# A minibinder against an actinomycete HIT domain-containing protein

This site on a HIT domain-containing protein from Actinomycetes posed a mixed chemical problem. A strand, a helix and adjoining loops placed nonpolar surface beside charged side chains and backbone polar groups, which need new partners when binding displaces water.

Target sequence: MSAACTFCRIVAGDAPAQVMARWQDAIAIVPLSPVTEGHVLVIPTVHVVDATEDPRVAGVVMQCAAEYAASVGGALNLITSKGREATQTVFHLHIHVVPRAAADGLPLPWTPQQEQRTA

Starting minibinder, 93 residues: RYIPLERSFVNEDGDVLRVVFRRRLDDNSPDAPVRVRLYLIEDGEERDVTPEEGLEIPLRELRRLFRYGDRAHRKFFRKYRRYFRPYRDIVER

Predicted starting complex, target first:
Amino acid sequence: MSAACTFCRIVAGDAPAQVMARWQDAIAIVPLSPVTEGHVLVIPTVHVVDATEDPRVAGVVMQCAAEYAASVGGALNLITSKGREATQTVFHLHIHVVPRAAADGLPLPWTPQQEQRTA
Amino acid sequence: RYIPLERSFVNEDGDVLRVVFRRRLDDNSPDAPVRVRLYLIEDGEERDVTPEEGLEIPLRELRRLFRYGDRAHRKFFRKYRRYFRPYRDIVER
Repeated sequence: MSAACTFCRIVAGDAPAQVMARWQDAIAIVPLSPVTEGHVLVIPTVHVVDATEDPRVAGVVMQCAAEYAASVGGALNLITSKGREATQTVFHLHIHVVPRAAADGLPLPWTPQQEQRTA
Repeated sequence: RYIPLERSFVNEDGDVLRVVFRRRLDDNSPDAPVRVRLYLIEDGEERDVTPEEGLEIPLRELRRLFRYGDRAHRKFFRKYRRYFRPYRDIVER
């Protein structure tokens, strides 16, 4: 538990968040600036900085994210990032669950290649 | 095995309705039953206010509610208004 970490404070009930699911070892919350409707973050209750600090925790969190995603249904991405160059800005492991729809305008690393192929 | 998903709604007075959805992980049929429990939080105390007859919805309704933001809220509460009428001032804001 880190008092300076916003996600730790949310897990502890010391900061507000819109909670969408609760497991023994994780919660799902709505991010402050969702990229699309239904976007949530699945966050372990223990503080690890990313998926590589403790792979057992990452495994548990991914299982929770998959359970949430199966409940929501439809097309979606499950994304986690390690490090600033991968756009990580909160250093507490989180898995984005991002619902997808045709032509929603949300890029992935391979989106430019795919757009060139169809262009 | 069941997992609980939830949504919480708050009125101007700070009253909270926490709606908990429990679904079976092994049943992804659109008609799969989802059990719904209602918890009213007033002055820091939580009460189970789930209707005695129980409340179930099909999984497709859960999916709609969780995939599509505030617009899905209003449709959901309109469809199930007989169960949510006592809490209109909380869920329709």

All structures were predicted, and effects on binding were computed from their interfaces rather than measured. Each variant carried substitutions in the binder and was compared with the incumbent, the best design up to that point.

## p.Pro4Ala, p.Glu6Phe and p.Arg23Met

On the binder's first strand, Pro4 grazed the target, while Glu6 paired backbones with target Met20 and formed a salt bridge with target Arg22. Arg23, on the second strand, hydrogen-bonded to target Ser71. Predicted affinity fell sharply, and no reliable complex emerged. Replacing polar partners with nonpolar ones may have been responsible.

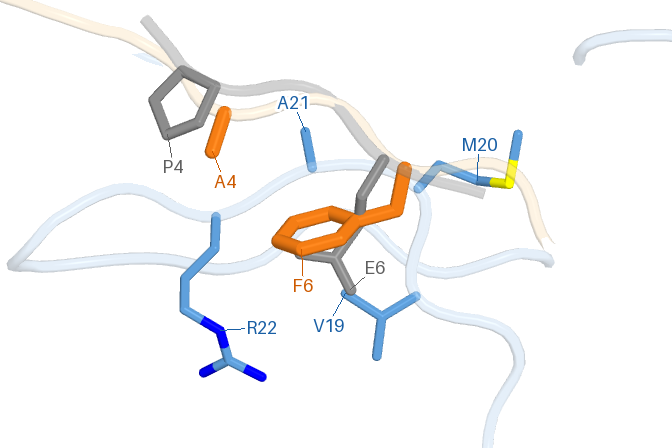
p.Glu6Phe and p.Pro4Ala beside target Val19 to Arg22, with old side chains gray, new ones orange and target residues blue. These views use one predicted model apiece and draw its polar contacts as dashes; the text follows the consensus of the predictions, so the two can differ.

## p.Glu6Val, p.Leu62Pro and p.Arg63Tyr

Glu6 lay along target Val19, Met20 and Arg22. In the binder's first helix, Leu62 brushed target Ser71, and Arg63 hydrogen-bonded to the backbone of target Ala70 and Ser71. The combination was computed to be strongly unfavorable. The binding mode became uncertain, perhaps because the salt bridge was removed or proline disturbed the helix.

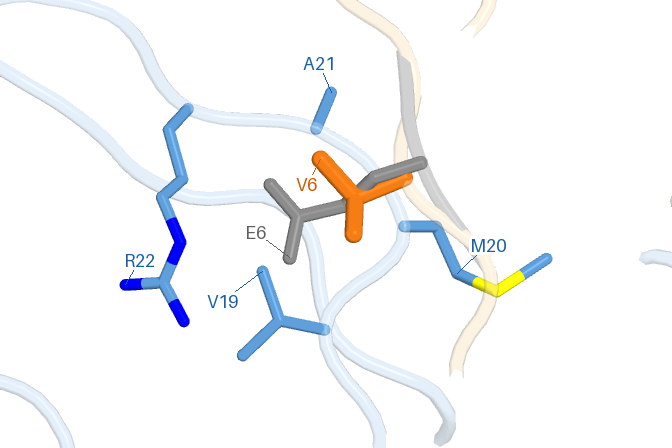
p.Glu6Val, overlaid on the incumbent's pose, near target Val19 to Arg22.

## p.Arg63Tyr, p.Phe66Val and p.Arg67Trp

Along that helix, Arg63 bound the target's backbone, Phe66 rested on target Met20 and Tyr68, and Arg67 hydrogen-bonded to the backbone of target Gly73, Ala75 and Arg100. Predicted affinity decreased steeply, leaving no dependable placement. Aromatic rings probably could not replace arginine's spread of hydrogen-bond donors, and valine offered less surface than phenylalanine.

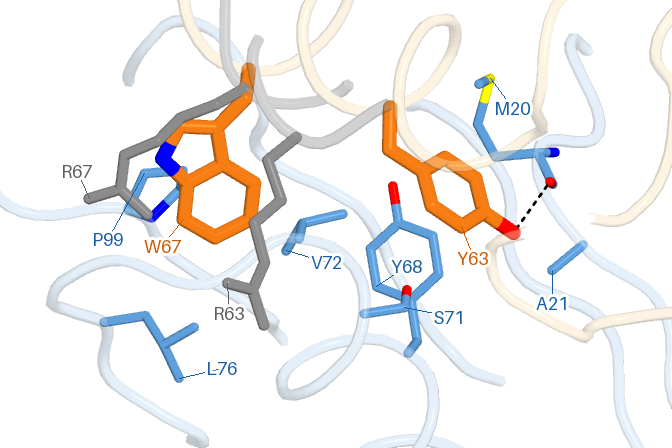
p.Arg67Trp and p.Arg63Tyr near target Met20, Tyr68, Ser71, Val72 and Pro99.

## p.Arg63Gly and p.Arg67Met

Both arginines had bonded to target backbone around the Gly73 loop. Predicted affinity fell. The complex persisted, but Gly63 only skimmed target Val72 and Met67 target Glu37, suggesting that the lost hydrogen bonds mattered.

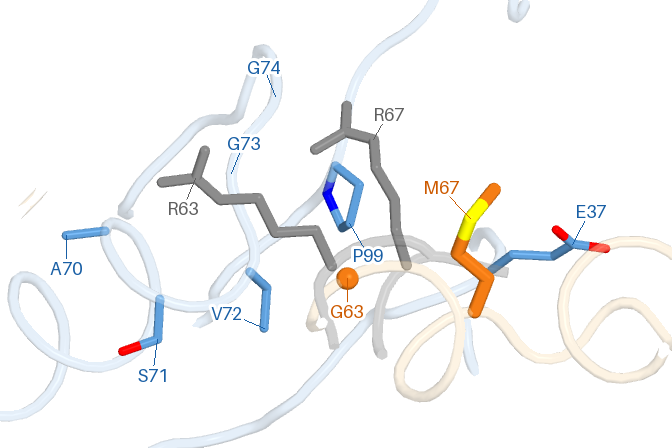
p.Arg67Met and p.Arg63Gly near target Glu37, Ala70 to Gly74 and Pro99.

## p.Val10Thr and p.Ala72Glu

Neither Val10, on the binder's first strand, nor Ala72, in its second helix, made a lasting target contact. Predicted affinity rose, and this variant became the incumbent. The new residues also stayed clear, so the effect was presumably indirect. Binder Ile3 gained packing on target Trp23, and binder Arg63 a hydrogen bond to the backbone of target Val72.

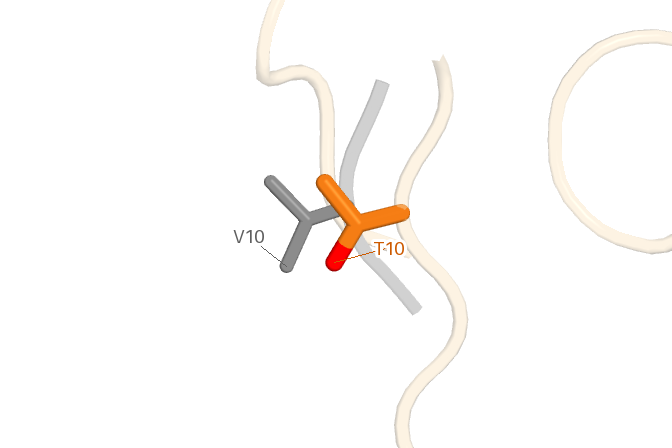
p.Val10Thr, with no target residue near enough to draw.

## p.Glu6Gln and p.Arg7Asn

Glu6 held its salt bridge to target Arg22, and Arg7 leaned on target Met20. A large decrease in predicted affinity followed, with no trustworthy complex. Glutamine keeps glutamate's shape without its charge, which pointed to the salt bridge, although both substitutions could have contributed.

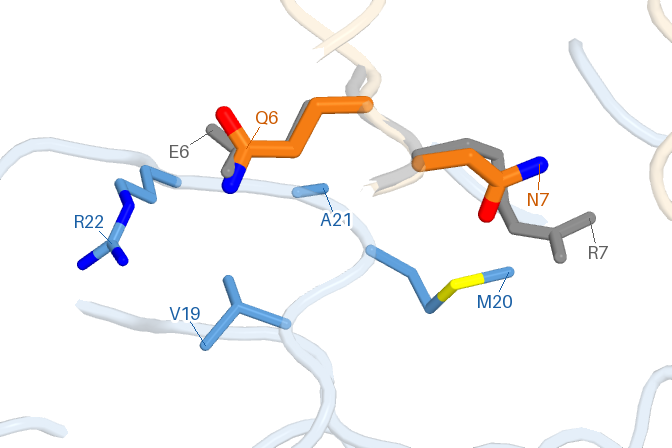
p.Glu6Gln and p.Arg7Asn, overlaid on the incumbent's pose, beside target Val19 to Arg22.

## p.Ser29Asp, p.Arg37Glu and p.Pro58Thr

Ser29, in a binder loop, and the strand residues Arg37 and Pro58 lacked steady target contacts. Predicted affinity decreased. Their replacements lacked them too. Binder Arg71 gained a salt bridge with target Glu37 and binder Arg63 lost its bond to target Val72, but these shifts gave no clear explanation.

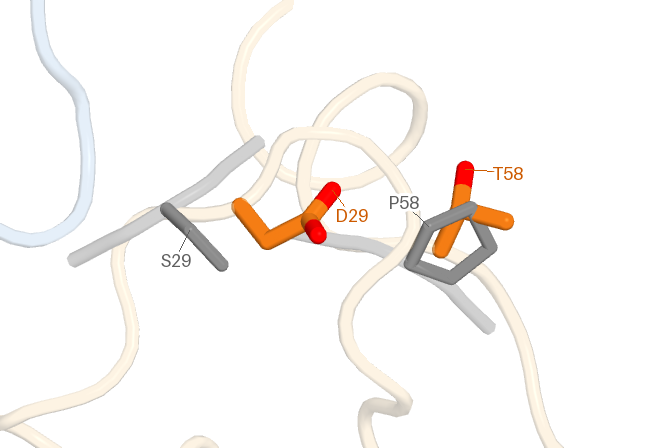
p.Ser29Asp and p.Pro58Thr, with no target residue within drawing range.

## p.Pro4Ile, p.Leu5Lys and p.Arg23Pro

Pro4 grazed target Ala21 and Arg22, Leu5 nestled against target Tyr68 and Ser71, and Arg23 bonded to that serine. The set was computed to be highly unfavorable and could not be placed reliably. Lysine may have brought charge into a nonpolar contact, while proline could have disrupted the second strand.

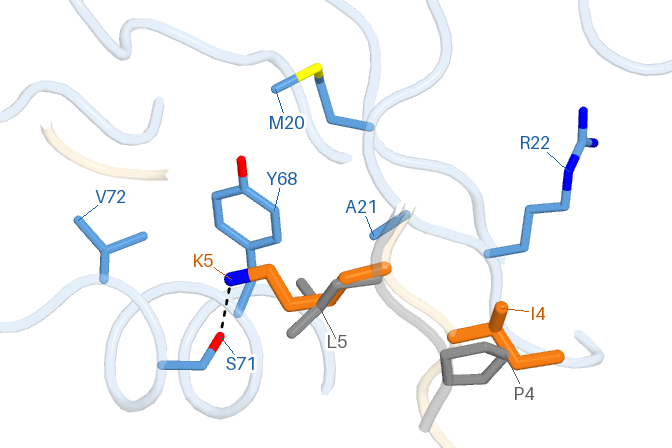
p.Leu5Lys and p.Pro4Ile near target Met20 to Arg22, Tyr68, Ser71 and Val72.

## p.Ile3Thr, p.Pro86Arg and p.Val91Phe

Ile3, on the first strand, lay against target Trp23 and Glu67, whereas the loop residues Pro86 and Val91 had no regular target contact. Predicted affinity fell. Thr3 retained only Glu67, and the other replacements remained uninvolved. Reduced packing was one possible cause, but distant effects could not be excluded.

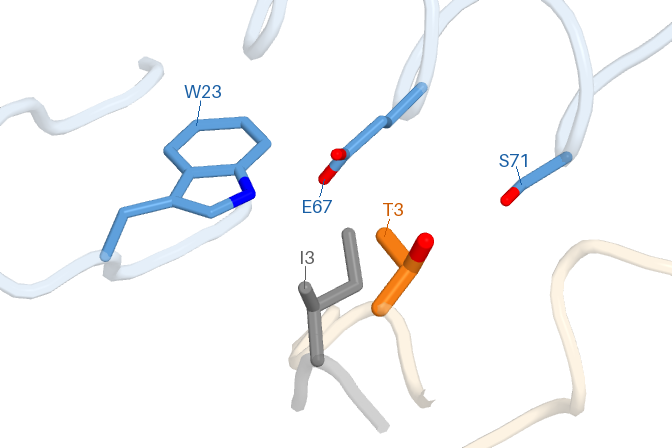
p.Ile3Thr beside target Trp23, Glu67 and Ser71.

## p.Pro4Arg, p.Arg22Glu and p.His73Phe

Pro4 touched the target strand lightly; binder Arg22 (second strand) and His73 (second helix) made no steady contact. Predicted affinity increased, giving a new incumbent. Arg4 still only brushed the target, and Glu22 and Phe73 stayed clear. Binder Ile3 gained target Tyr68 as binder Phe66 lost it, and binder Arg18 approached the like-charged target Arg22. Removing proline may have eased strand pairing.

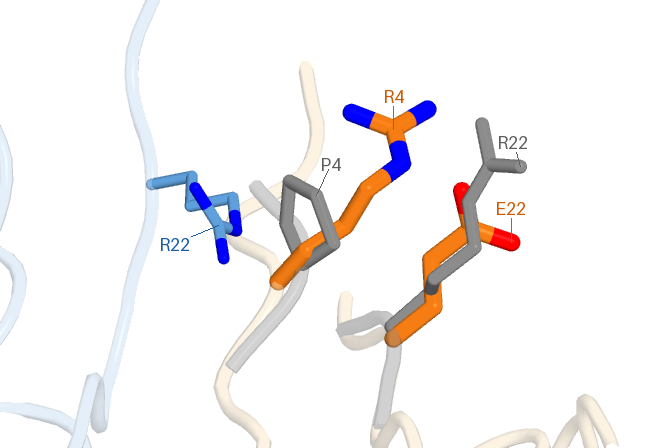
p.Pro4Arg and p.Arg22Glu near target Arg22.

## p.Ile3Arg, p.Glu6Thr and p.Arg7Ser

Ile3 now contacted target Trp23, Glu67 and Tyr68, Glu6 bridged to target Arg22, and Arg7 covered target Gln18 and Met20. Predicted affinity fell markedly. No credible complex remained, plausibly because the strand had surrendered both packing and charge pairing.

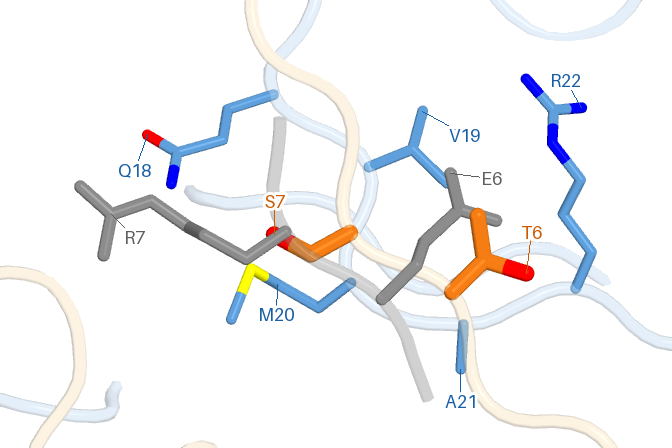
p.Glu6Thr and p.Arg7Ser along target Gln18 to Arg22.

## p.Val19Ile, p.Glu42Arg and p.Phe76Leu

The binder's strand residues Val19 and Glu42 and helical Phe76 had no persistent target contacts. The substitutions were computed to be favorable and were carried forward. None of the replacements engaged the target, and the contacts did not explain the gain.

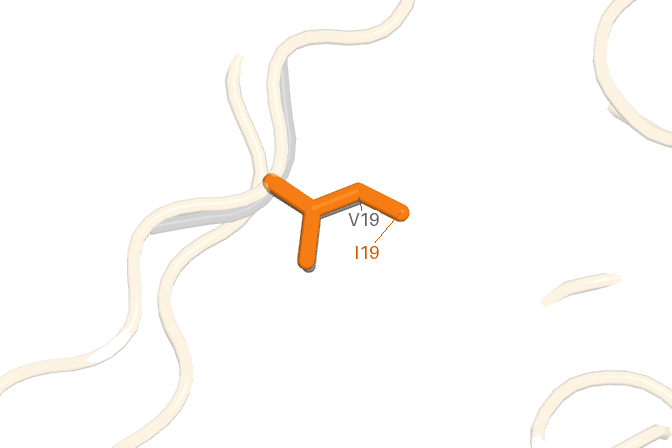
p.Val19Ile, too far from the target for any of its residues to be drawn.

## p.Arg1Asn, p.Arg63Tyr and p.Tyr68His

Terminal Arg1 formed a salt bridge with target Glu67, Arg63 bonded to target backbone, and the binder's helical Tyr68 grazed target Glu37. Predicted affinity decreased. Asn1 disengaged, Tyr63 rested on target Ser71 and Val72 without hydrogen bonds, and His68 remained marginal. Packing apparently did not compensate for the lost polar interactions.

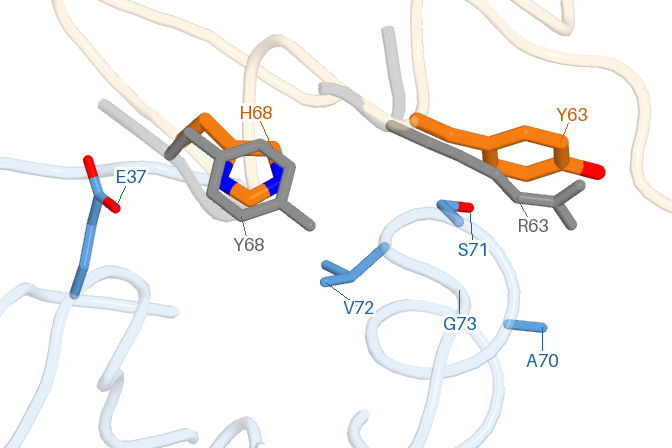
p.Arg63Tyr and p.Tyr68His near target Glu37 and Ala70 to Gly73.

## p.Arg4Asp, p.Arg7Asn and p.Leu25Tyr

Arg4 by now paired backbones with target Arg22, Arg7 lay on target Gln18 and Met20, and Leu25, in a loop, contacted target Glu67. There was a fall in predicted affinity. Asp4 kept the pairing and Asn7 hydrogen-bonded to Gln18, but Tyr25 lost its contact, a possible cause. Because this complex survived with Asn7, p.Glu6Gln seemed the likelier source of the earlier collapse.

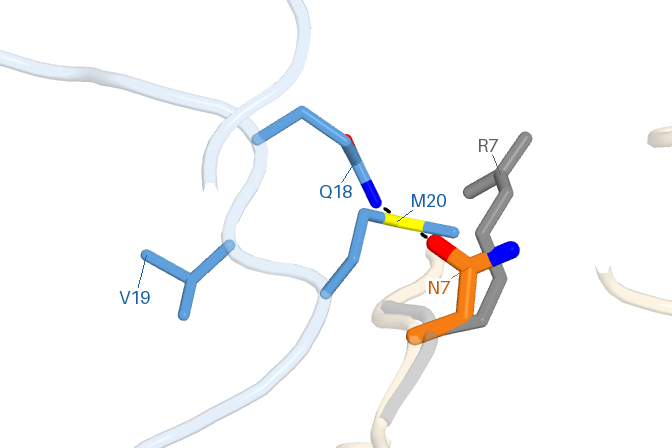
p.Arg7Asn beside target Gln18, Val19 and Met20.

## p.Ile3Thr, p.Arg4Thr and p.Tyr68Arg

Ile3 sat against target Trp23, Glu67 and Tyr68, Arg4 paired with target Arg22, and binder Tyr68 skimmed target Glu37. Predicted affinity was essentially unchanged, and the incumbent stayed. All the replacements made only glancing contacts, suggesting that the packing of Ile3 and the backbone bond of Arg4 were not essential.

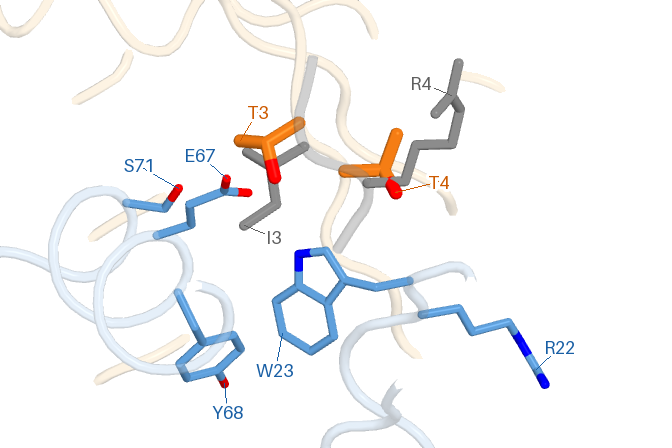
p.Ile3Thr and p.Arg4Thr near target Arg22, Trp23, Glu67, Tyr68 and Ser71.

## p.Leu5Tyr, p.Arg18Asp and p.Arg67Asn

Leu5 fitted against target Tyr68 and Ser71, Arg18 on the second strand lay near target Arg22, and Arg67 bonded to target loop backbone. Predicted affinity decreased severely, and the binder's position became uncertain. Tyrosine may have been too bulky and asparagine too short, outweighing any relief of charge repulsion.

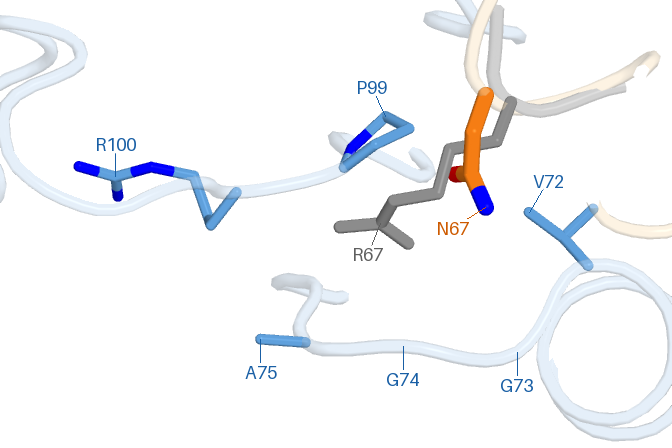
p.Arg67Asn, overlaid on the incumbent's pose, near target Val72 to Ala75, Pro99 and Arg100.

## What the predictions favored

The best design combined p.Val10Thr and p.Ala72Glu; p.Pro4Arg, p.Arg22Glu and p.His73Phe; and p.Val19Ile, p.Glu42Arg and p.Phe76Leu. Its interface was confidently modelled, and its predicted affinity far exceeded that of the starting design.

Final sequence: RYIRLERSFTNEDGDVLRIVFERRLDDNSPDAPVRVRLYLIRDGEERDVTPEEGLEIPLRELRRLFRYGDREFRKLFRKYRRYFRPYRDIVER

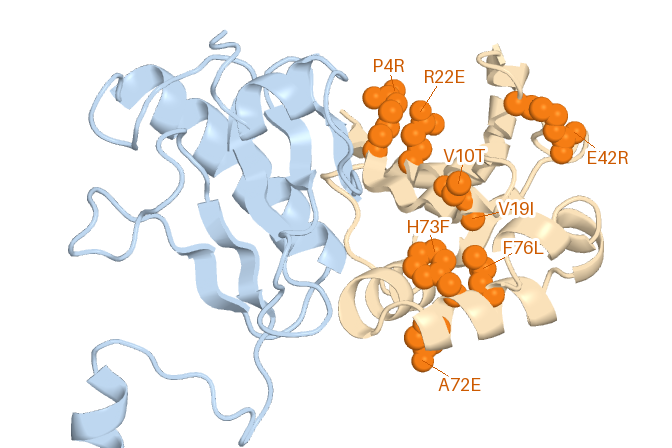
The final complex, with the target pale blue, the binder pale orange and side chains that differ from the start as orange spheres.

Substitutions always came in groups, so individual roles remained inferences. The predictions favored a binder strand paired with the target's, carrying acidic Glu6 opposite target Arg22 and aliphatic Leu5 against target Tyr68 and Ser71. They also favored long hydrogen-bond donors, Arg63 and Arg67, for the backbone around the target's Gly73 loop. Binder Arg1 and Leu25 at target Glu67, Arg23 at target Ser71 and Phe66 on target Met20 appeared to support this core, while binder positions 3 and 4 seemed more tolerant.

The changes to avoid, by these predictions, were neutralizing Glu6, giving position 5 charge or aromatic bulk, replacing Arg63 or Arg67 with short or nonpolar residues, and introducing proline within the contacting strands or helix. The computed gains came from preserving the core while varying positions at or beyond its edge.